# Interface mutations in an antibody Fv against a tetratricopeptide repeat protein

The target is a tetratricopeptide repeat protein from Pseudomonadota.

Target sequence: QDDFEAVKWFRKAAEQGYAEAKFNLGLMYSKGRGVKQDDFEAVKWFRKAAEQGYAEAKFNLGLMYSKGRGVKQDDFEA

Starting Fv, numbered sequentially along each chain: VH: QVQLQQSGAELVKPGASVKLSCKASGYISIFDKMNWVRQRPEQGLEWIGWINLISGFAQYNEKFKGKATLTTDTSSSTAYMQLSRLTSEDSAVYFCARSTGMGEFAYWGQGTLVTVSA VL: DIVMTQSPATLSVTPGDRVSLSCRASQSIVNGVHWYQQKSHESPRLLIKYASTLESGIPSRFSGSGSGSDFTLSINSVEPEDVGVYYCQNSYNMPYTFGAGTKLELK

A model of the two together, with the target as the first chain:
């Protein structure tokens, strides 16, 4: 198990548009696995995956919003 | 070594339900999905859906919503698929297959034959 | 849904032949295609992932190429044990979809 290599792979695939990779990258950021934990990056990637209909990303995005994680004051007001 | 072990063949009547199982062995990461694939006689492969063995979250092919229900028992690393309101069109071999988070099905179970007969 | 179209439907070969199997996606899927072999009465086996990466344990006579929407599985010298049906699969987006398969048989 090599979280650093997994993040590199998921990032490349996510940037190429793979929905599942976008979700997995968001998960890595939300948990700080292979990257420094970053809720703003996690929300960004979850949102991208949710826009493609990836259901688990929609659920996780909702949890982030409900907990105020990775959202700015402006994002709430928008 | 055997990675996925599926439950035995089923002979059932129209209208019945059946619950198939697929036990995974070995390490399972948070990125792994247990996929289910149908192969009807003389036909190709159809993706039914997947379930995350860790989170229990499932996503379905729209074609199979209402027909298939995916669940998991994380303590035993077992995935289940319930098929409801069976008809003769549901007679097929059903495979489970493990993917590593980007959809390559690296490990396959041996398949479970379901026969729906009056 | 992304439709994966395979050709030919059946390919009859002699051991030692070089063969190519075609798979076309109905839209660009970058390199999001995987190839499987299914022998009679067996489960499918992953051969090639991401268009061109050979799965561990698969003989080097198998190779994959292509990107975008046109993909090819090649066997550079067919062996008798290669008889079976070959499927390509979209994994770029949901739902995952398979082609109808190419049956490889001996002459």
């Amino acid at each position: 198990q090599d979280d650093f290599e997994a993040v590199k792979w998921f990032r490349k695939a996510a940037e190429q548009g793979y929905a599942e990779a976008k979700f997995n990258l968001g998960l890595m950021y939300s948990k700080g696995r292979g990257v420094k934990q970053d809720d703003f990056e996690a929300v960004k990637w979850f949102r991208k995956a949710a826009e493609q209909g990836y259901a688990e990303a929609k659920f996780n995005l909702g949890l982030m919003y409900s907990k105020g994680r990775g959202v700015k004051q402006d994002d709430f007001e928008a | 070594q055997v990675q996925l072990q599926q439950s035995g063949a089923e002979l059932v009547k129209p209208g019945a339900s059946v619950k198939l199982s697929c036990k995974a062995s070995g390490y399972i990461s948070i990125f792994d999905k247990m996929n289910w694939v149908r192969q009807r006689p003389e036909q190709g492969l159809e993706w039914i859906g997947w379930i995350n063995l860790i989170s229990g979250f499932a996503q379905y092919n729209e074609k199979f919503k209402g027909k298939a229900t995916l669940t998991t028992d994380t303590s035993s690393s077992t995935a289940y698929m319930q098929l409801s309101r069976l008809t003769s069109e549901d007679s097929a071999v059903y495979f489970c297959a493990r993917s590593t988070g980007m959809g390559e099905f690296a490990y396959w179970g041996q398949g479970t034959l379901v026969t729906v007969s009056a | 849904d992304i439709v994966m179209t395979q050709s030919p439907a059946t390919l009859s070969v002699t051991p030692g032949d070089r063969v190519s199997l075609s798979c076309r996606a109905s839209q660009s899927i970058v390199n999001g295609v995987h190839w499987y072999q299914q022998k009679s009465h067996e489960s499918p086996r992953l051969l090639i992932k991401y268009a061109s990466t050979l799965e561990s344990g698969i003989p080097s006579r198998f190779s994959g190429s292509g990107s975008g929407s046109d993909f090819t599985l090649s066997i550079n010298s067919v062996e008798p044990e290669d008889v079976g049906v070959y499927y390509c699969q979209n994994s770029y987006n949901m739902p995952y979809t398979f082609g109808a398969g190419t049956k490889l048989e001996l002459k």

All structures and binding outcomes described here are computed predictions, not measurements.

## Heavy-chain loops H1 and H3

Candidate 1 carries heavy I30M and heavy T100N. Heavy Ile30 rests against target Lys31, while heavy Thr100 has no stable target contact. With these mutations, predicted binding comes out stronger than for the starting Fv, and the candidate becomes the parent sequence. Met30 reaches target Leu27 and Arg33 as well as Lys31, and heavy Met102 adds contacts with target Tyr18 and Ala21. Asn100 makes no lasting contact, so the long, flexible Met30 is a plausible contributor, although the mutations are not tested separately.

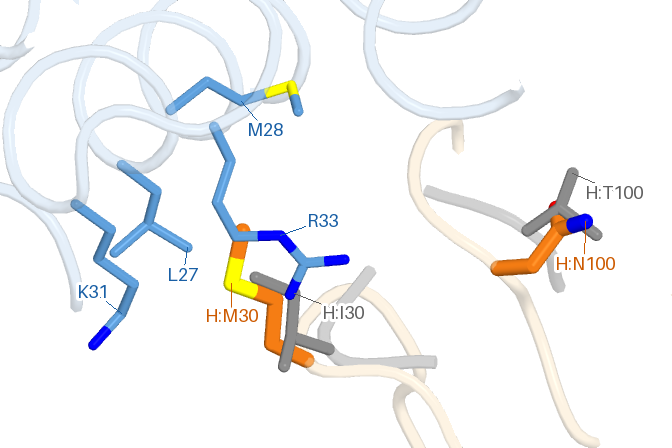
Heavy I30M and T100N with target Leu27, Met28, Lys31 and Arg33, showing old side chains in gray, new ones in orange and target residues in blue. Only one of the repeated predictions is pictured each time, with dashes for its possible hydrogen bonds; some don't hold up in repeat predictions, and the text doesn't count them.

Candidate 2 combines heavy F31I with light Y50I. Heavy Phe31 lies against target Phe10, Asn24 and Met28, and light Tyr50 against target Trp9. Introduced into the parent sequence, the pair produces a loss in predicted binding. Ile31 no longer reaches Met28, Ile50 leaves Trp9, and hydrogen bonds to target Glu56 and Ala19 disappear elsewhere. The branched isoleucines probably cover this largely nonpolar surface less well than the rings.

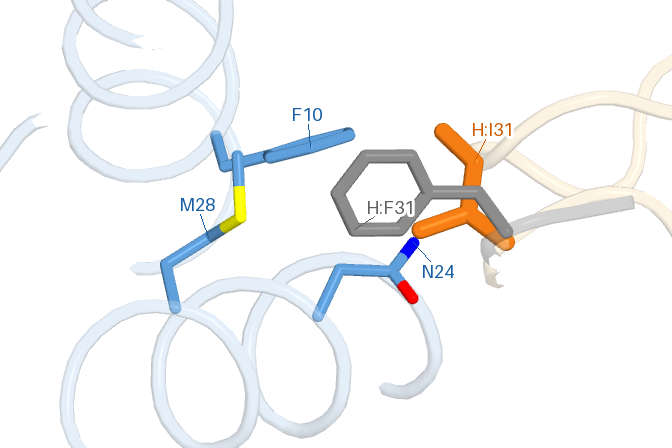
Heavy F31I with target Phe10, Asn24 and Met28.

Candidate 3 introduces heavy G101Y and M102F. The Gly101 backbone hydrogen-bonds to target Asn24, and Met102 touches target Trp9, Phe10, Ala13, Tyr18 and Ala21. Our model suggests that these mutations hinder recognition of the target. Tyr101 meets Phe10 but forfeits the Asn24 bond, while Phe102 loses Trp9 and Tyr18. Adjacent rings may be too bulky for the loop's close approach.

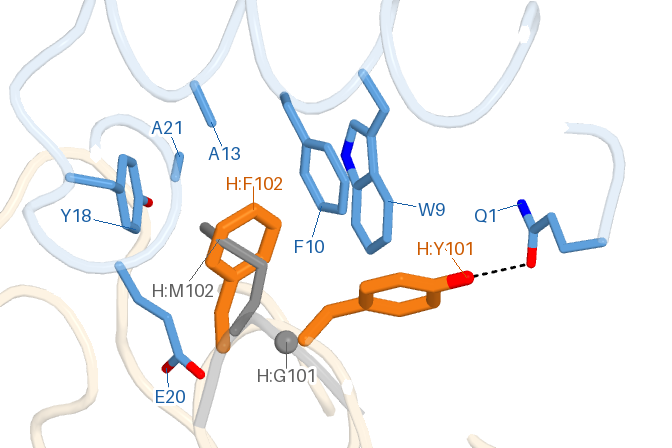
Heavy G101Y and M102F with target residues including Trp9, Phe10, Ala13, Tyr18 and Ala21.

## Light-chain loop L3 and its surroundings

Candidate 4 carries light Y92K and M94Y. Tyr92 lies along target Gly17 and Tyr18 and hydrogen-bonds to the backbones of target Gln16 and Ala19; Met94 touches target Tyr54. The expected effect on affinity is strongly detrimental. Lys92 keeps only Gly17 of those partners, adding a backbone bond to target Gln52, and Tyr94 contacts target Gly53 and Tyr54. Heavy Met30 and Phe31 also lose contacts, suggesting a shift across the interface.

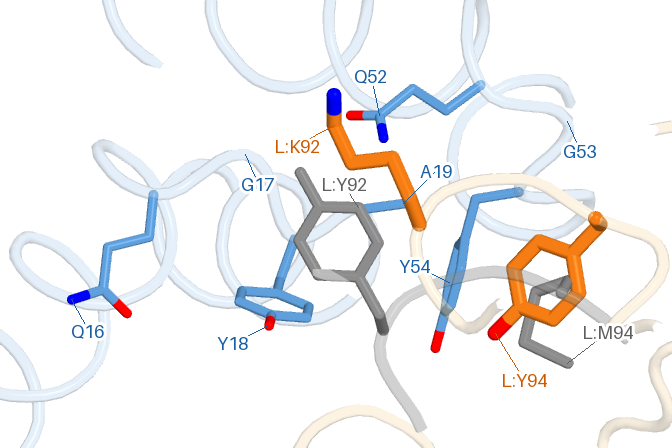
Light Y92K and M94Y with target Gln16 to Ala19 and Gln52 to Tyr54.

Candidate 5 pairs light I29T with light Y92H. Ile29 only grazes target Tyr18, whereas Tyr92 engages the target from Gln16 to Ala19. The prediction for this entry is a large regression from the parent sequence. The Fv cannot be placed reliably on the target, so no contacts are available to explain the loss.

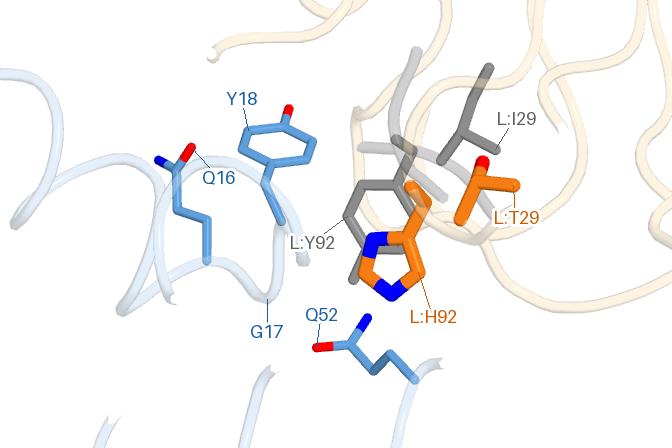
Light I29T and Y92H with target Gln16, Gly17, Tyr18 and Gln52.

Candidate 6 combines heavy N52G with light Y92N. Heavy Asn52 hydrogen-bonds to target Glu56, and light Tyr92 covers target Gly17 and Tyr18. With this pair, modelled binding comes out much weaker than for the parent sequence. Gly52 makes no stable contact, and heavy Ser55 also loses its bond to Glu56. Asn92 bonds through its backbone to target Ala19 and Gln52 but lacks the ring's packing, for which backbone bonds may be a poor substitute.

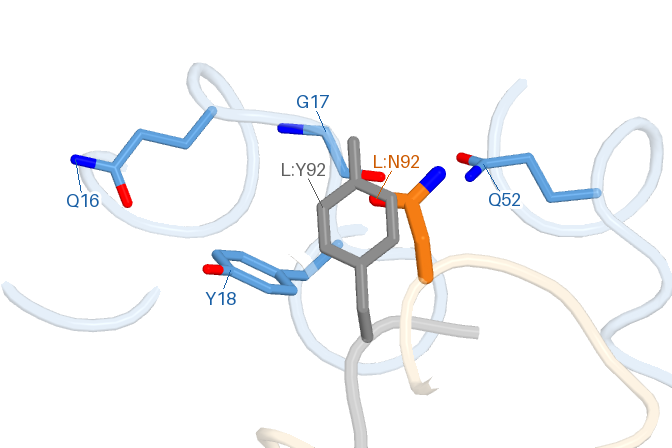
Light Y92N with target Gln16, Gly17, Tyr18 and Gln52.

## Heavy- and light-chain contacts along the target helices

Candidate 7 carries heavy F31Y and light N31D. Heavy Phe31 contacts target Phe10, Asn24 and Met28, and light Asn31 bonds to target Tyr18 through both backbone and side chain. In the parent sequence, these mutations produce essentially no net change in predicted binding, and neither is kept. Heavy Tyr31 preserves the ring's contacts, while light Asp31 retains only the backbone bond. The added hydroxyl appears tolerated, and the side-chain bond dispensable.

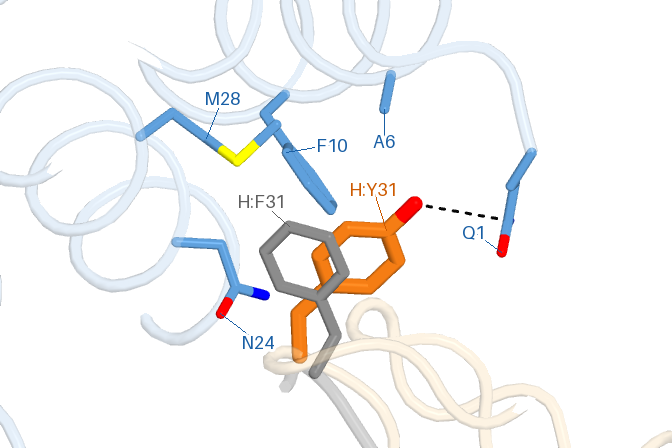
Heavy F31Y with target residues including Phe10, Asn24 and Met28.

Candidate 8 introduces heavy N52D and light Y96V. Heavy Asn52 hydrogen-bonds to target Glu56, and light Tyr96 to target Glu20. Our model suggests that the pair enhances recognition, and this candidate becomes the parent sequence. Asp52 sits against Glu56 despite their like charges, Val96 has no stable target contact, and light Asn31 loses its side-chain bond to target Tyr18. These changes do not explain the gain. One possible compensation is heavy Lys33, which in this design forms salt bridges with both Glu20 and Glu56.

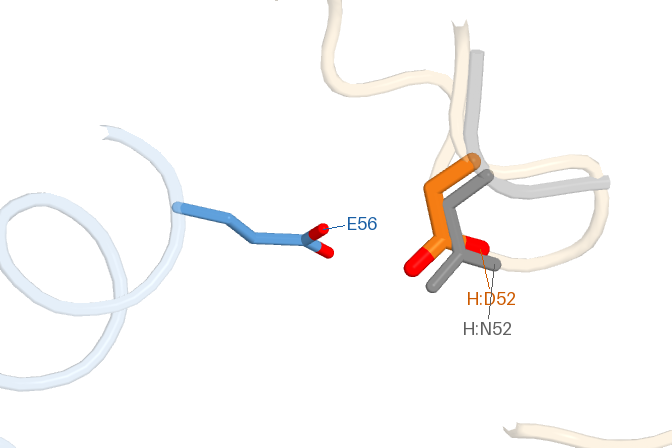
Heavy N52D with target Glu56.

Candidate 9 combines heavy G101Y with light M94Y. Gly101 supplies the backbone bond to target Asn24, and Met94 now rests on target Gly53 and Tyr54. The computed effect on affinity is severely detrimental. Tyr101 trades Asn24 for target Trp9, Phe10, Ala13 and Ala21, while Tyr94 adds bonds to target Glu20 and Gln52. However, heavy Lys33 loses its Glu20 salt bridge, and heavy Met30 leaves target Leu27 and Lys31. The new rings seem to displace more valuable interactions.

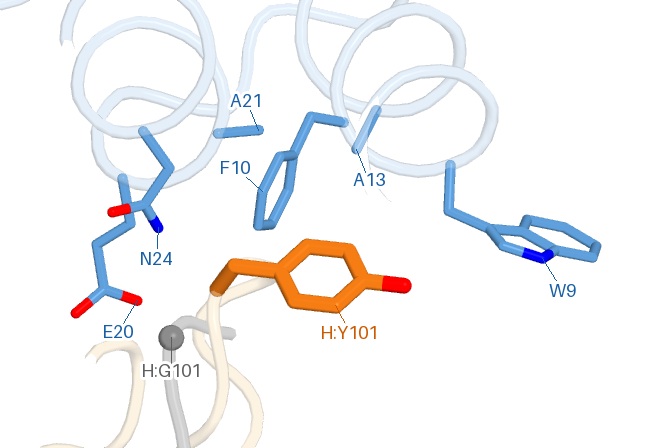
Heavy G101Y with target Trp9, Phe10, Ala13, Glu20, Ala21 and Asn24.

Candidate 10 carries heavy F31K and light N93Q. Heavy Phe31 sits among target Phe10, Asn24 and Met28, while light Asn93 merely brushes target Ala19 and Gln52. This entry is predicted to fall far behind the parent sequence. No dependable binding orientation emerges. Burying a charge beside Phe10 and Met28 could be costly, though a role for Gln93 cannot be excluded.

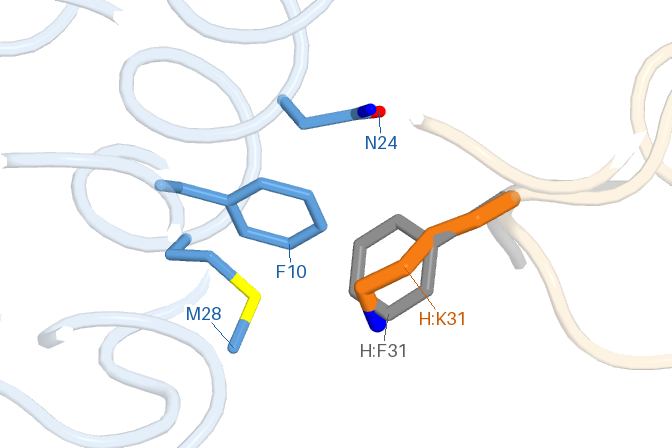
Heavy F31K with target Phe10, Asn24 and Met28.

## The region around target Glu20 and Asn24

Candidate 11 pairs heavy G101Y with light S91A. Gly101 bonds to target Asn24, and Ser91 lightly touches target Tyr18. With these mutations, predicted binding comes out weaker than for the parent sequence. Ala91 keeps the same marginal contact, whereas Tyr101 again exchanges the Asn24 bond for contact with target Phe10. That exchange is the likelier cause, although it is not isolated.

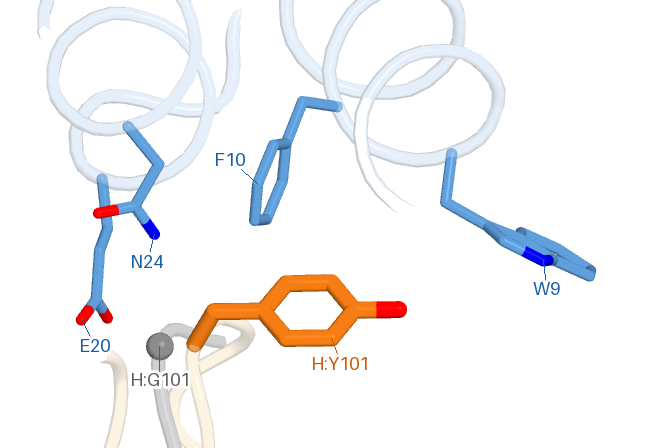
Heavy G101Y with target Trp9, Phe10, Glu20 and Asn24.

Candidate 12 repeats heavy G101Y and M102F, now in a background where Gly101 still bonds to target Asn24 but Met102 contacts only target Trp9. Introduced into this parent sequence, the pair produces a loss in computed binding. Phe102 keeps Trp9 and Tyr101 meets target Phe10, but the Asn24 bond and the salt bridge from heavy Lys33 to target Glu56 are lost. Extra aromatic surface apparently fails to replace these polar interactions.

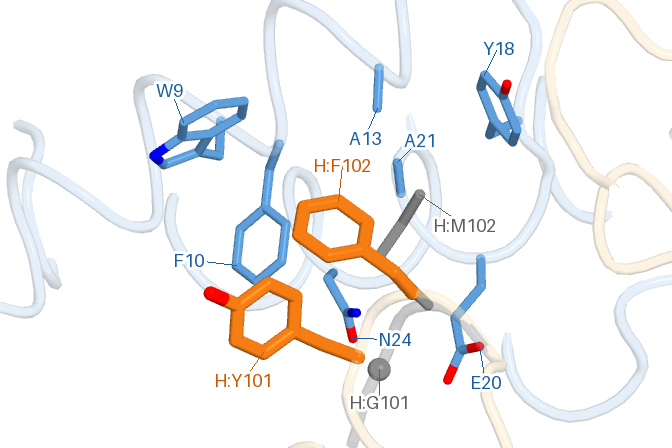
Heavy G101Y and M102F with target residues including Trp9, Phe10 and Asn24.

Candidate 13 carries heavy K33V and G101Y. Lys33 forms salt bridges with target Glu20 and Glu56 and a hydrogen bond with target Tyr54, while Gly101 bonds to target Asn24. Our model suggests that the mutations greatly hinder recognition. The complex is too uncertain to assign contacts, but valine plausibly leaves both glutamates without their countercharge.

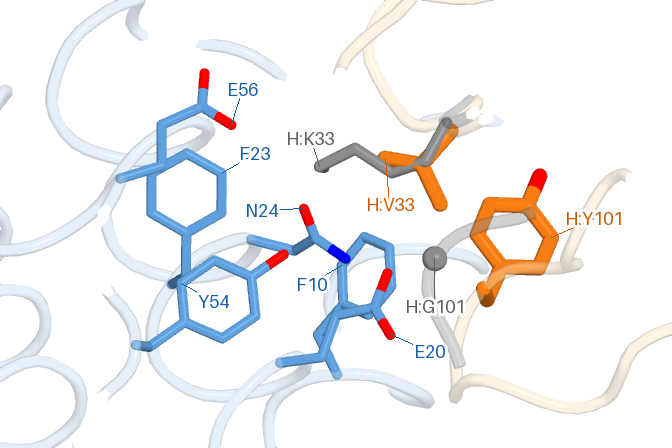
Heavy K33V and G101Y with target residues including Glu20, Asn24, Tyr54 and Glu56.

Candidate 14 combines heavy D32R and K33V. Asp32 has no lasting target contact, whereas Lys33 engages target Glu20, Tyr54 and Glu56. The expected effect on affinity is highly detrimental. Arg32 only skims target Asn24 and Leu27, Val33 scarcely reaches Glu20 and Tyr54, and heavy Met30 and Phe31 lose some of their earlier packing. A positive charge one position away does not appear to substitute for the lysine.

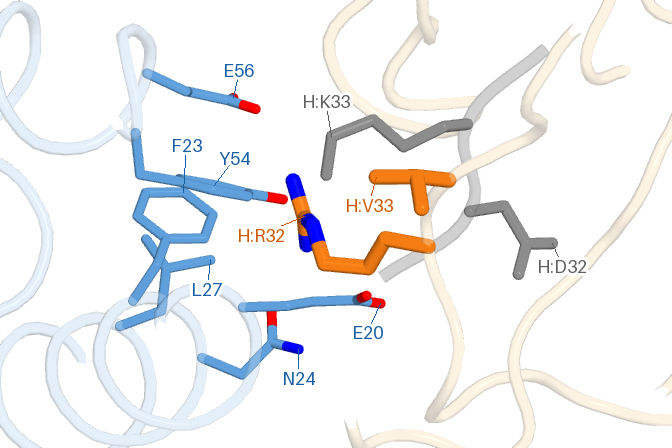
Heavy D32R and K33V with target Glu20, Phe23, Asn24, Leu27, Tyr54 and Glu56.

## The flanks of the interface

Candidate 15 introduces heavy F31L and S55V. Phe31 touches target Phe10, Asn24 and Met28, and Ser55 hydrogen-bonds to target Glu56. With both mutations, predicted binding comes out about equal to that of the parent sequence, which is retained. Leu31 keeps Phe10 and Asn24, Val55 makes only glancing contacts, and light Asn93 gains a bond to target Gln52. The Met28 contact and the serine bond therefore seem expendable, so the loss in candidate 2 may instead reflect isoleucine's shape or light Y50I.

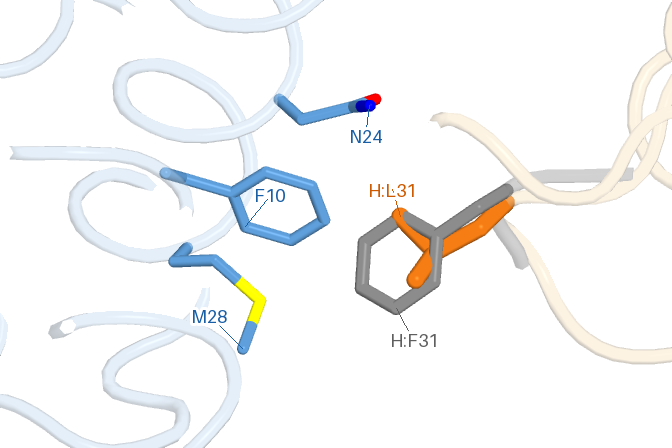
Heavy F31L with target Phe10, Asn24 and Met28.

Candidate 16 carries light N31F and Y92R. The Asn31 backbone bonds to target Tyr18, and Tyr92 covers target Gly17 and Tyr18 while bonding to the Ala19 backbone. Placed in the parent sequence, the pair produces a large loss in predicted binding. Light Phe31 touches target Gln16 but gives up the Tyr18 bond. Arg92 keeps the tyrosine's partners and adds bonds to the Gln16 and Gly17 backbones, so the contacts alone hardly explain a loss this large.

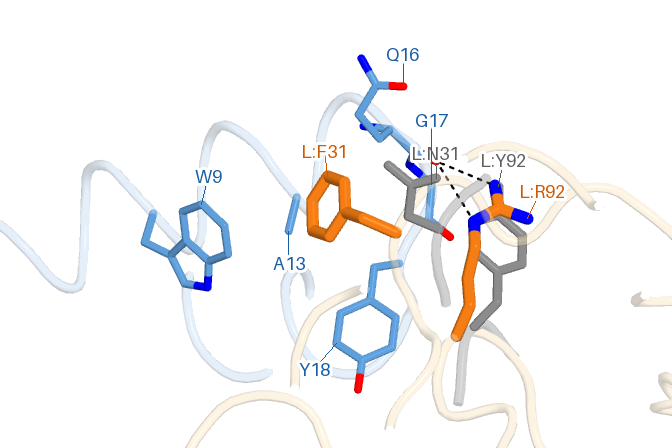
Light N31F and Y92R with target Trp9, Ala13, Gln16, Gly17 and Tyr18.

Candidate 17 pairs heavy F57N with light N93F. Heavy Phe57 lies across target Ala55, Glu56 and Phe59, while light Asn93 just reaches target Ala19 and Gln52. Our model suggests that the pair severely hinders recognition. It yields no trustworthy arrangement of the complex, leaving both lost aromatic packing and crowding by Phe93 as possible causes.

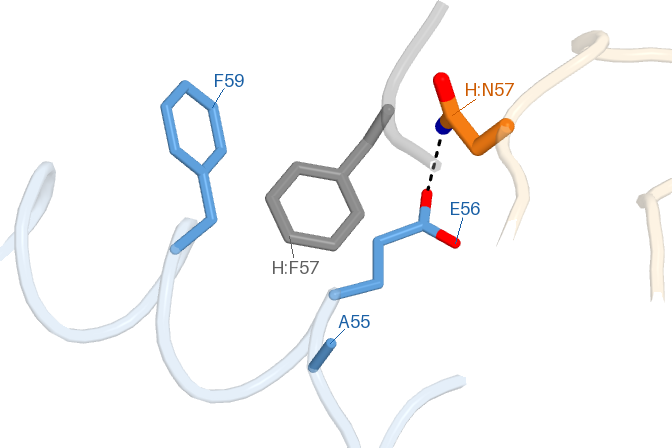
Heavy F57N with target Ala55, Glu56 and Phe59.

Candidate 18 combines heavy G103P with light N93E. Gly103 makes slight contact with target Glu20, as Asn93 does with target Ala19 and Gln52. No appreciable effect on affinity is expected, and the parent sequence stands. Pro103 settles against Glu20 and Glu93 hydrogen-bonds to Gln52, but heavy Lys33 loses its salt bridge to target Glu56. The gains and the loss may cancel.

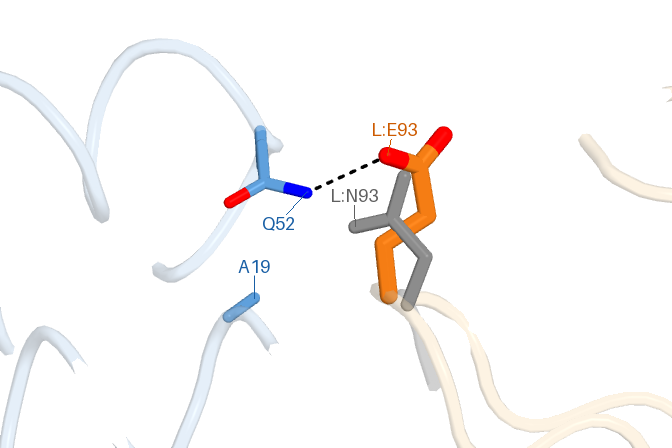
Light N93E with target Ala19 and Gln52.

## The complete interface

The best design is candidate 8, which carries heavy I30M, T100N and N52D with light Y96V. Its predicted binding is far better than that of the starting Fv, and its interface is modelled with moderate confidence.

Final Fv: VH: QVQLQQSGAELVKPGASVKLSCKASGYISMFDKMNWVRQRPEQGLEWIGWIDLISGFAQYNEKFKGKATLTTDTSSSTAYMQLSRLTSEDSAVYFCARSNGMGEFAYWGQGTLVTVSA VL: DIVMTQSPATLSVTPGDRVSLSCRASQSIVNGVHWYQQKSHESPRLLIKYASTLESGIPSRFSGSGSGSDFTLSINSVEPEDVGVYYCQNSYNMPVTFGAGTKLELK

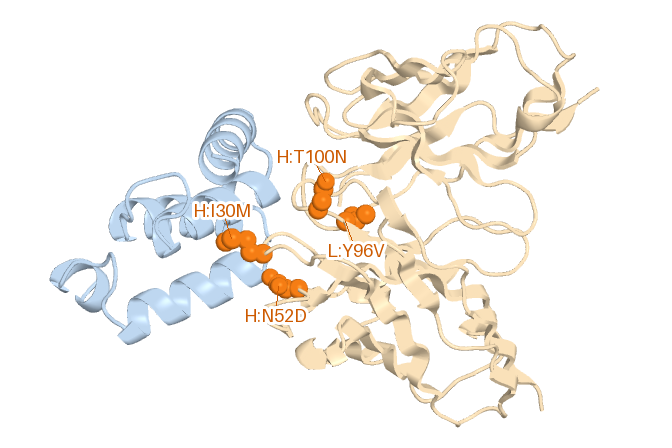
The final complex, with the target in pale blue, the Fv in pale orange and side chains that differ from the start as orange spheres.

Because mutations come in pairs, preferences at single positions are inferences. On the heavy chain, the predictions favor Lys33 as the countercharge to target Glu20 and Glu56, and a compact Gly101 whose backbone can reach target Asn24. Heavy position 31 suits phenylalanine, tyrosine or leucine against target Phe10, and position 30 a long, flexible methionine by target Leu27, Lys31 and Arg33. The favored design also keeps heavy Met102 and light Tyr50 against target Trp9, and heavy Phe57 against target Phe59. On the light chain, the predictions favor Tyr92 over target Gly17 and Tyr18, supported by backbone bonds from loop L1 to Tyr18. Heavy Asp52 and light Val96 are supported only as a pair.

The predictions disfavor every candidate that puts tyrosine at heavy 101 or light 94, removes heavy Lys33, or replaces light Tyr92 with a polar or charged residue. On thinner evidence, they also argue against lysine at heavy 31 and asparagine at heavy 57. Overall, they favor preserving the central salt bridge to target Glu20, the close backbone bonds and the surrounding nonpolar packing over adding bulk to gain contacts.